The target is a DUF4878 domain-containing protein from Actinomycetes.

Target sequence: MAAAVTGVLVLRDSDPGAEPGAKGARKLVMAYIDALADDDMREACHLLHPKVASSMAQADGGCPGAMRSQTGDRLSGKERSKVGDIDVGAARVEGEGKVARVEVSAGSGGSRKSTVTVERVDGHWRVLED

Starting minibinder: MVIYFLVIFARIEELLKKLGKKLSPGERRRVIRRIERLLRRISRRLRRFMREARRRRDESPLGMSRETADEFMEDIRELEREFRRRRRR

The predicted pose of the binder on its target:
Amino acid sequence: MAAAVTGVLVLRDSDPGAEPGAKGARKLVMAYIDALADDDMREACHLLHPKVASSMAQADGGCPGAMRSQTGDRLSGKERSKVGDIDVGAARVEGEGKVARVEVSAGSGGSRKSTVTVERVDGHWRVLED
Amino acid sequence: MVIYFLVIFARIEELLKKLGKKLSPGERRRVIRRIERLLRRISRRLRRFMREARRRRDESPLGMSRETADEFMEDIRELEREFRRRRRR
Repeated sequence: MAAAVTGVLVLRDSDPGAEPGAKGARKLVMAYIDALADDDMREACHLLHPKVASSMAQADGGCPGAMRSQTGDRLSGKERSKVGDIDVGAARVEGEGKVARVEVSAGSGGSRKSTVTVERVDGHWRVLED
Repeated sequence: MVIYFLVIFARIEELLKKLGKKLSPGERRRVIRRIERLLRRISRRLRRFMREARRRRDESPLGMSRETADEFMEDIRELEREFRRRRRR
């Protein structure tokens, strides 16, 4: 029984996105990028907003299959390692603390920039727009 | 996917910088072909997204906004212009 109890405690304590505010939003986006870099599409799907995940789950292969098909081809090992090099910048919290826009950047000197939008759902930040 | 687009953009920029340096004719040809393939692939995927978003009132399953997609389209045009410029040198 010790293994089952330990497993539950570890999962609850390590849930990304639980922390409110900008810091929590940044941590959720970092976890999402890490999942993509590891080609862990089940984990990436768990970090999505439920509405997004539900919509993607209707595709062949469910949400993980939809995540893979959105790229066309799998990234090579070298390209996947560059996903892990994406910088997560400032988060701007809006909507009375329920929405955050998190800057992400890539390239030399952060020359290519965009935004990941996250929303608070049931005590956790979740990816709404990537 | 914003993340995947950013990675491919950064890769194209790397290759464009390499193209601006002295390369053997073989290396130059391989770099040019790589850039062409990456631009074609990312252009095709983004145009497909824009077509699908028009049908479904501007949202994809991944949630990328029309505004973000338009910005990426402009990024691709910029990279294509830079590629044409460096290819002539």

All structures and effects described here come from computation, not from experiment.

The first variant carries the binder substitutions M1->I + V2->I + R45->K, and it ranks worse than the starting design. In helix 1, V2 lies against target S114 and D130 and hydrogen-bonds to D130 through its backbone, whereas I2 keeps only the D130 packing. In helix 2, R45 bonds to the backbone of target S69, Q70 and T71, while lysine reaches only Q70. Either loss could contribute, and the starting design remains the incumbent.

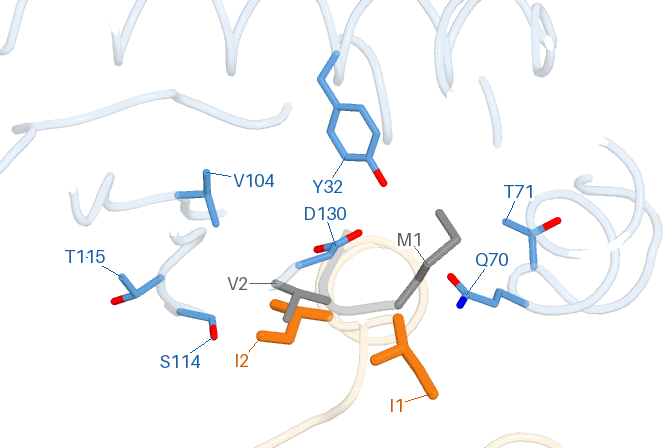
V2->I and M1->I near target S114 and D130, with old side chains in gray, new ones in orange and target residues in blue. Dashes in these pictures mark polar contacts in a single prediction; the text goes by what most predictions agree on, which may be fewer bonds.

With Y4->T, predicted binding is weaker. The helix 1 tyrosine rests on target T71 and L75, but threonine reaches only T71, and binder R45 loses its bond to the target Q70 backbone. Position 4 seems to need a longer side chain.

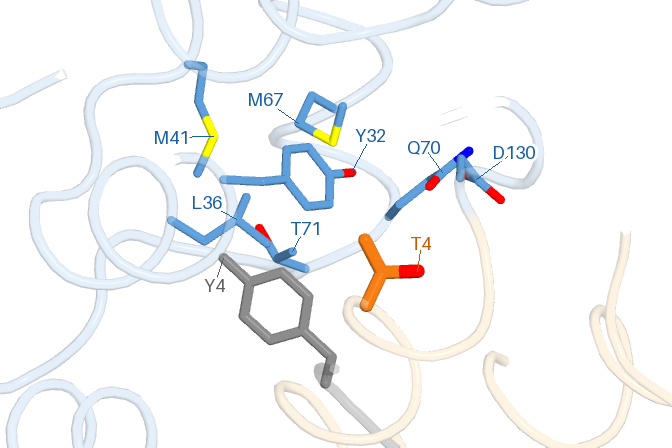
Y4->T with target M67, Q70 and T71.

T68->I is predicted to improve binding. This helix 3 position only grazes the target, at S114 before and at S114 and T115 afterward, so its own contacts hardly explain the gain. The effect may be indirect: binder V2 gains a main-chain hydrogen bond with target D130 and binder L79 meets target R112, although binder Y4 leaves target T71. This variant becomes the incumbent.

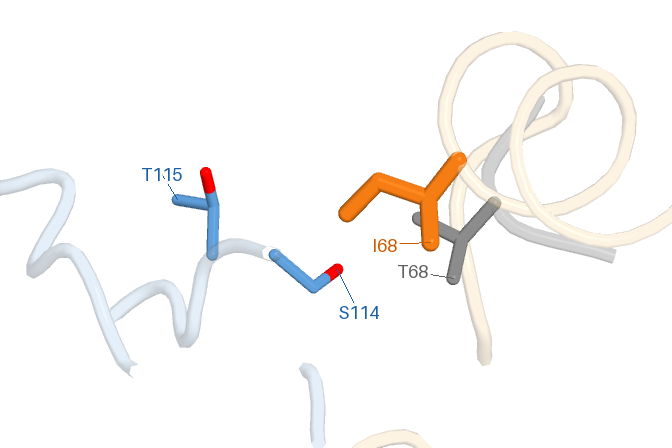
T68->I beside target S114 and T115.

I8->V + S60->I + P61->E leaves predicted binding about the same. Binder position 8 gives up its packing against target E79. In the binder's loop, I60 only brushes target S55 and Q70, and E61 trades proline's contact with S55 for glancing ones with target M56 and Q70. These substitutions are not kept.

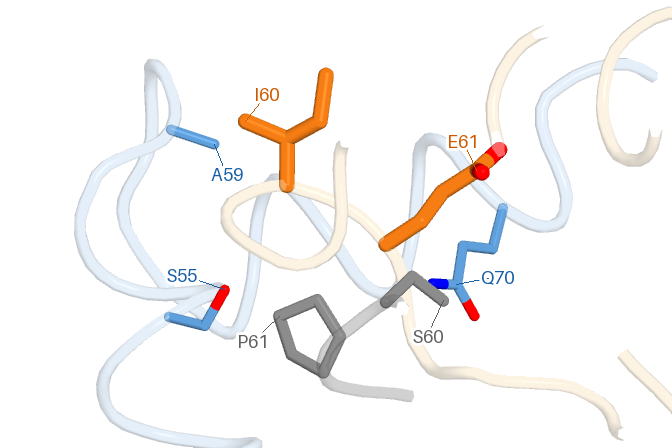
P61->E and S60->I near target S55 and Q70, with the old binder laid onto the new pose.

K17->E also ranks about level with the incumbent and is set aside. The helix 1 lysine hydrogen-bonds to target S108, which glutamate scarcely reaches. Since both the bond and the positive charge can go, neither appears important.

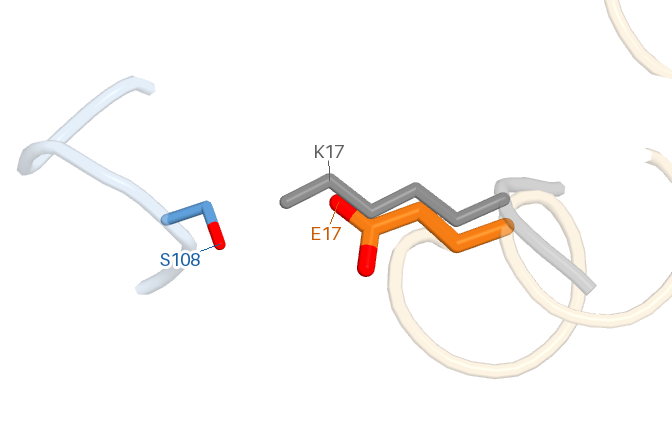
K17->E next to target S108.

On its own, I8->V makes no appreciable difference to the ranking. Valine, one carbon smaller, only skims target L75 and E79, while binder R11 now settles against E79 and may compensate. The incumbent keeps I8.

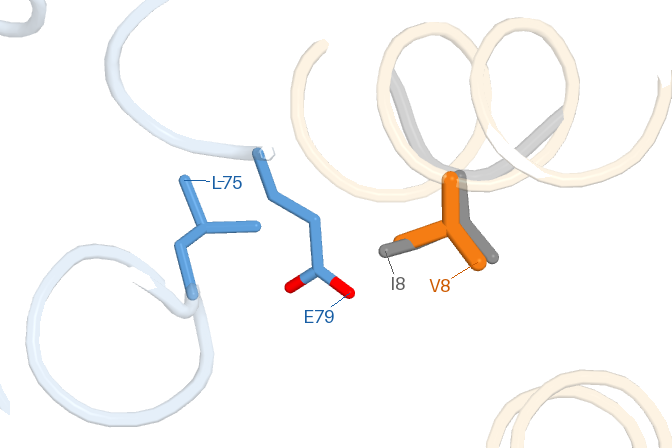
I8->V with target L75 and E79.

The modelled interface deteriorates with I8->T + R45->Q + I68->V. T8 loses the packing against target E79, position 45 moves from target T71 to R74, and V68 retains just a light touch on target S114. Smaller side chains may fit less closely, but the cost cannot be assigned to any one of them.

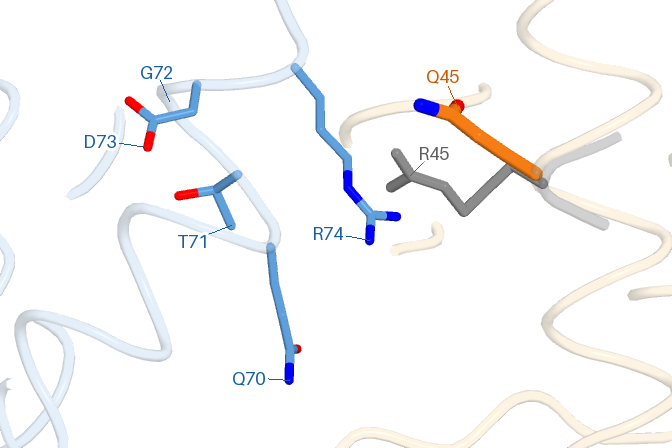
R45->Q beside the target loop from Q70 to R74.

Y4->K + V7->A + L38->K is expected to enhance affinity. Where the incumbent's tyrosine rests on target L75, K4 lies along T71 and L75 and hydrogen-bonds to the target M67 backbone. Lysine suits such a site because it has a hydrocarbon stem for packing and a bond donor at its tip. A7 keeps valine's contacts with target K82 and V83 but leaves E79, and K38 in helix 2 forms a salt bridge with that glutamate, which leucine hardly reaches. Binder I3 also gains contact with target Y32 and V104. This comparison does not divide the credit, and all three substitutions join I68 in the new incumbent.

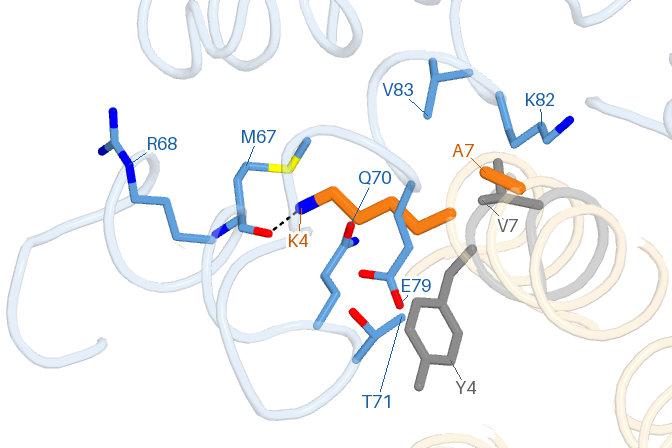
Y4->K and V7->A among target M67, T71, E79, K82 and V83.

Predicted binding is far weaker with R41->G + R45->L + F72->I. Glycine removes both the salt bridge from R41, in helix 2, to target E79 and its hydrogen bond to the target T71 backbone. L45 still touches T71 but cannot bond to target Q70, and I72 in helix 3 loses the ring's contact with target S114. The large drop may reflect these losses together, perhaps compounded by glycine's tendency to destabilize helices.

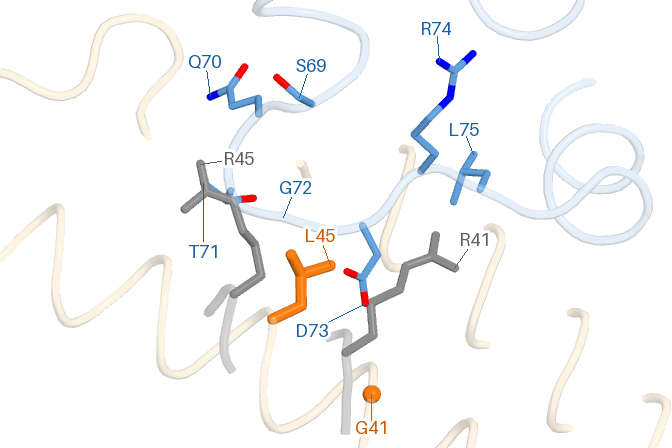
R45->L and R41->G along the target segment from S69 to L75.

R45->P is predicted to impair binding. Arginine bonds to the target Q70 backbone and lies against Q70 and T71, whereas proline makes no lasting contact. Proline also lacks the backbone hydrogen that a helix needs, so distortion of helix 2 may matter as much as the missing contacts.

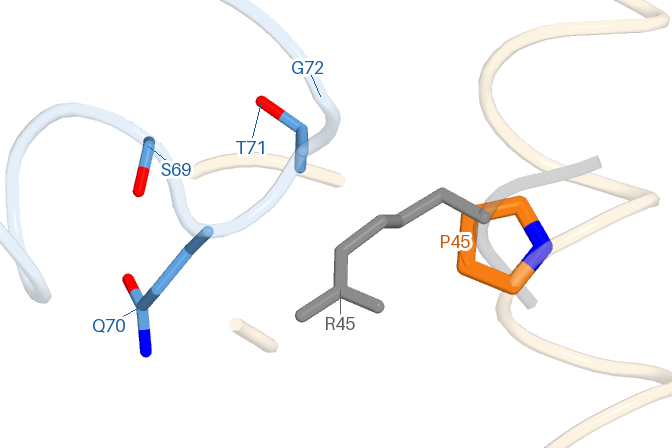
R45->P opposite target S69, Q70, T71 and G72.

The charge reversal R41->E ranks worse. The salt bridge to target E79 and the bond to the T71 backbone disappear, and the new carboxylate sits close to target D73. This acidic stretch of the target appears to favor a positive partner and repel a negative one.

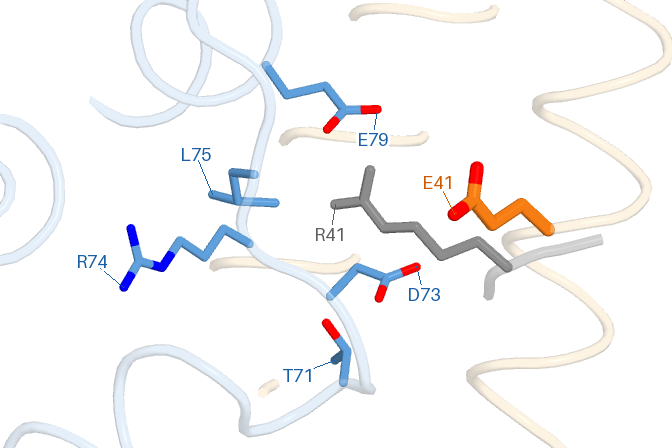
R41->E with target T71, D73 and E79.

With I3->M + K38->S + P61->I, the modelled interface deteriorates sharply. I3, in helix 1, nestles in a hydrophobic pocket of target Y32, I33, L36, I86, V104 and V116. Methionine keeps only I33, L36 and I86, and loses the backbone bond to target D130. S38 gives up the salt bridge to target E79, position 61 stays peripheral, and the binder shifts on the target. A poorer pocket fit is a plausible contributor, though it is not isolated here.

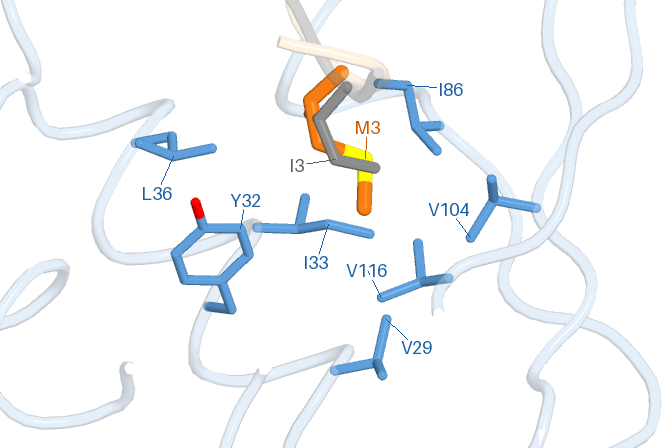
I3->M among target Y32, I33, L36, I86, V104 and V116.

A7->Y + R45->N + S65->K ranks far worse. No reliable bound arrangement emerges, so the new contacts cannot be read. In the incumbent, A7 sits against target K82 and V83, R45 holds the target's Q70 loop, and loop residue S65 just grazes target E129. A tyrosine ring may be too bulky for the alanine's site, but the other substitutions could share the blame.

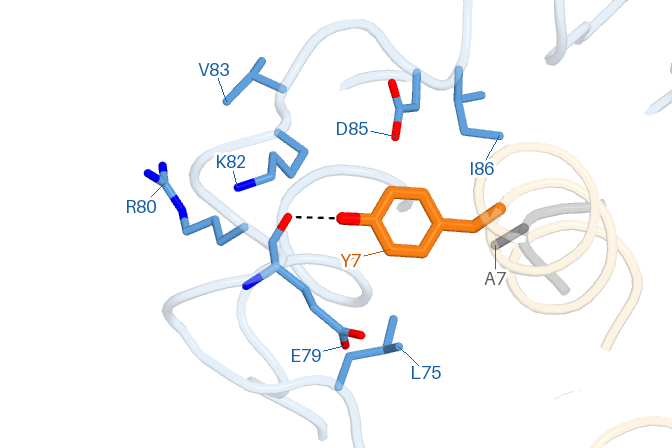
A7->Y with target L75, E79, K82, V83 and I86.

The reversion A7->V is expected to reduce affinity greatly. Valine touches more of the target, adding L75, E79 and I86 to K82 and V83. Yet its binder neighbors suffer: I3 loses target Y32, K4 loses its bond to target M67, and F5 loses target T71. The likely reading is that alanine lets helix 1 seat better, at least with K4 and K38 present. More contact at one position can cost the interface as a whole.

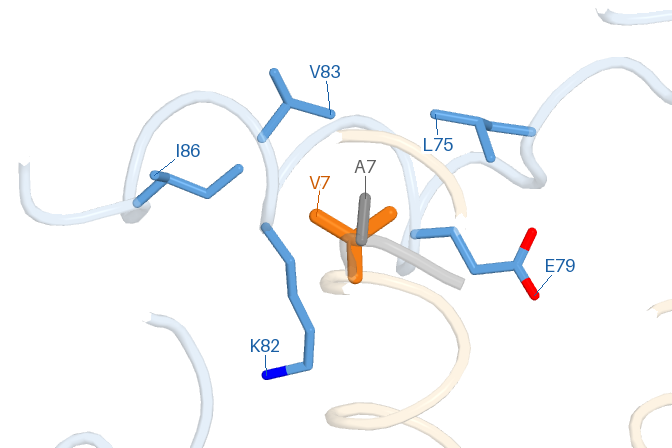
A7->V surrounded by target L75, E79, K82, V83 and I86.

For I8->A + E13->D + D75->E, predicted binding is weaker. I8 now lies against target T71, L75 and E79, while alanine only skims E79. Both exchanged acids, in helices 1 and 3, keep their salt bridges with target R112, although the shorter D13 no longer packs against it. With charge pairing preserved, lost packing is the more likely cause.

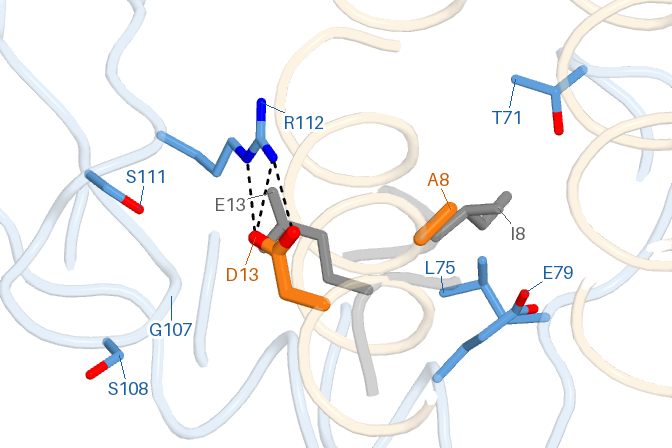
E13->D and I8->A with target T71, L75, E79 and R112.

K4->A is predicted to impair binding. Alanine cannot bond to the target M67 backbone and hardly reaches T71 and L75, and binder F5 and I8 also come away from T71. As with threonine earlier, a short side chain seems unable to span this site.

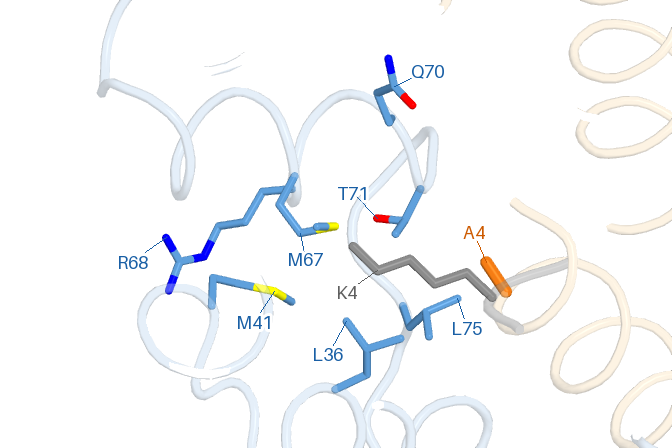
K4->A near target M67, T71 and L75.

R45->T leaves expected affinity essentially unchanged, and the incumbent stays. Threonine replaces arginine's bond to the target Q70 backbone with one to the T71 backbone, and still rests against T71. Position 45 therefore seems not to require length or charge when it can otherwise engage this loop.

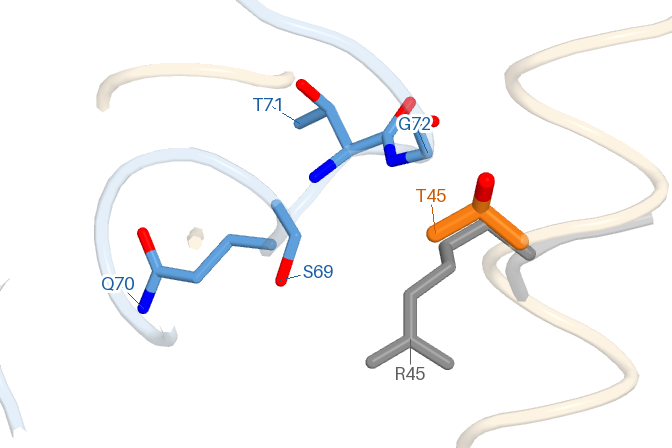
R45->T beside target Q70 and T71.

Predicted binding is much weaker with I3->E + E13->N + K38->I, and the binder cannot be placed on the target with confidence. Judging from the incumbent, E3 would bury a charge in the hydrophobic pocket, while N13 and I38 would forfeit salt bridges to target R112 and E79, respectively. Each could be costly, but their shares are unknown.

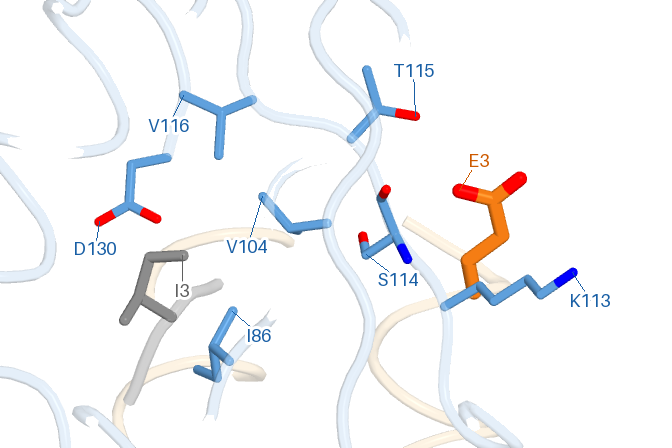
I3->E near target I86, V104, V116 and D130, with the variant laid onto the earlier design's pose.

The best design overall carries Y4->K + V7->A + L38->K + T68->I. It ranks far better than the start, and its interface is predicted with confidence.

Final minibinder: MVIKFLAIFARIEELLKKLGKKLSPGERRRVIRRIERKLRRISRRLRRFMREARRRRDESPLGMSREIADEFMEDIRELEREFRRRRRR

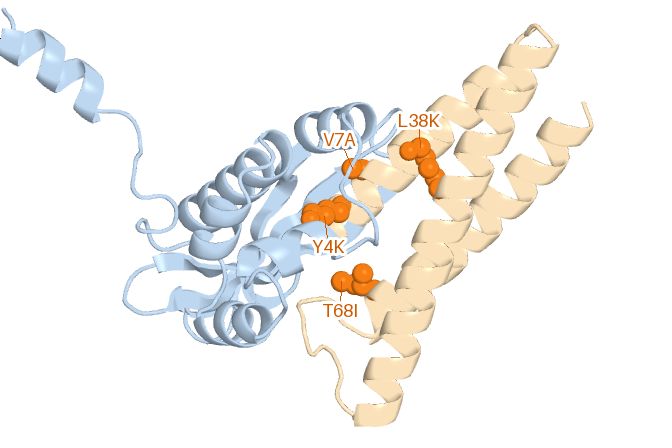
The final complex, with the target in pale blue, the binder in pale orange and side chains that differ from the start as orange spheres.

Against this target, the predictions favor a binder anchored by the start of helix 1, with its first residues hydrogen-bonding through their backbone to target D130. Binder position 3 suits isoleucine in the hydrophobic pocket, although its alternatives appear only alongside other substitutions. Position 4 favors a long side chain, with lysine spanning target T71 and L75 to reach the M67 backbone. Position 7 favors a small one, alanine, and position 8 accepts isoleucine or, at least in the earlier background, valine.

Around this anchor, the models favor complementary charge. Binder K38 and R41 pair with target E79, binder E13, D75 and E78 surround target R112, and binder E14 pairs with target K82. Of these, only R41 is supported by a single substitution. Binder position 45 can hold the target's Q70 and T71 loop with arginine or threonine, and position 68 does better with isoleucine than threonine despite little direct contact. The predictions argue against enlarging position 7, shortening position 4, placing an acid at 41 or a proline at 45 and, less directly, putting a charge at position 3.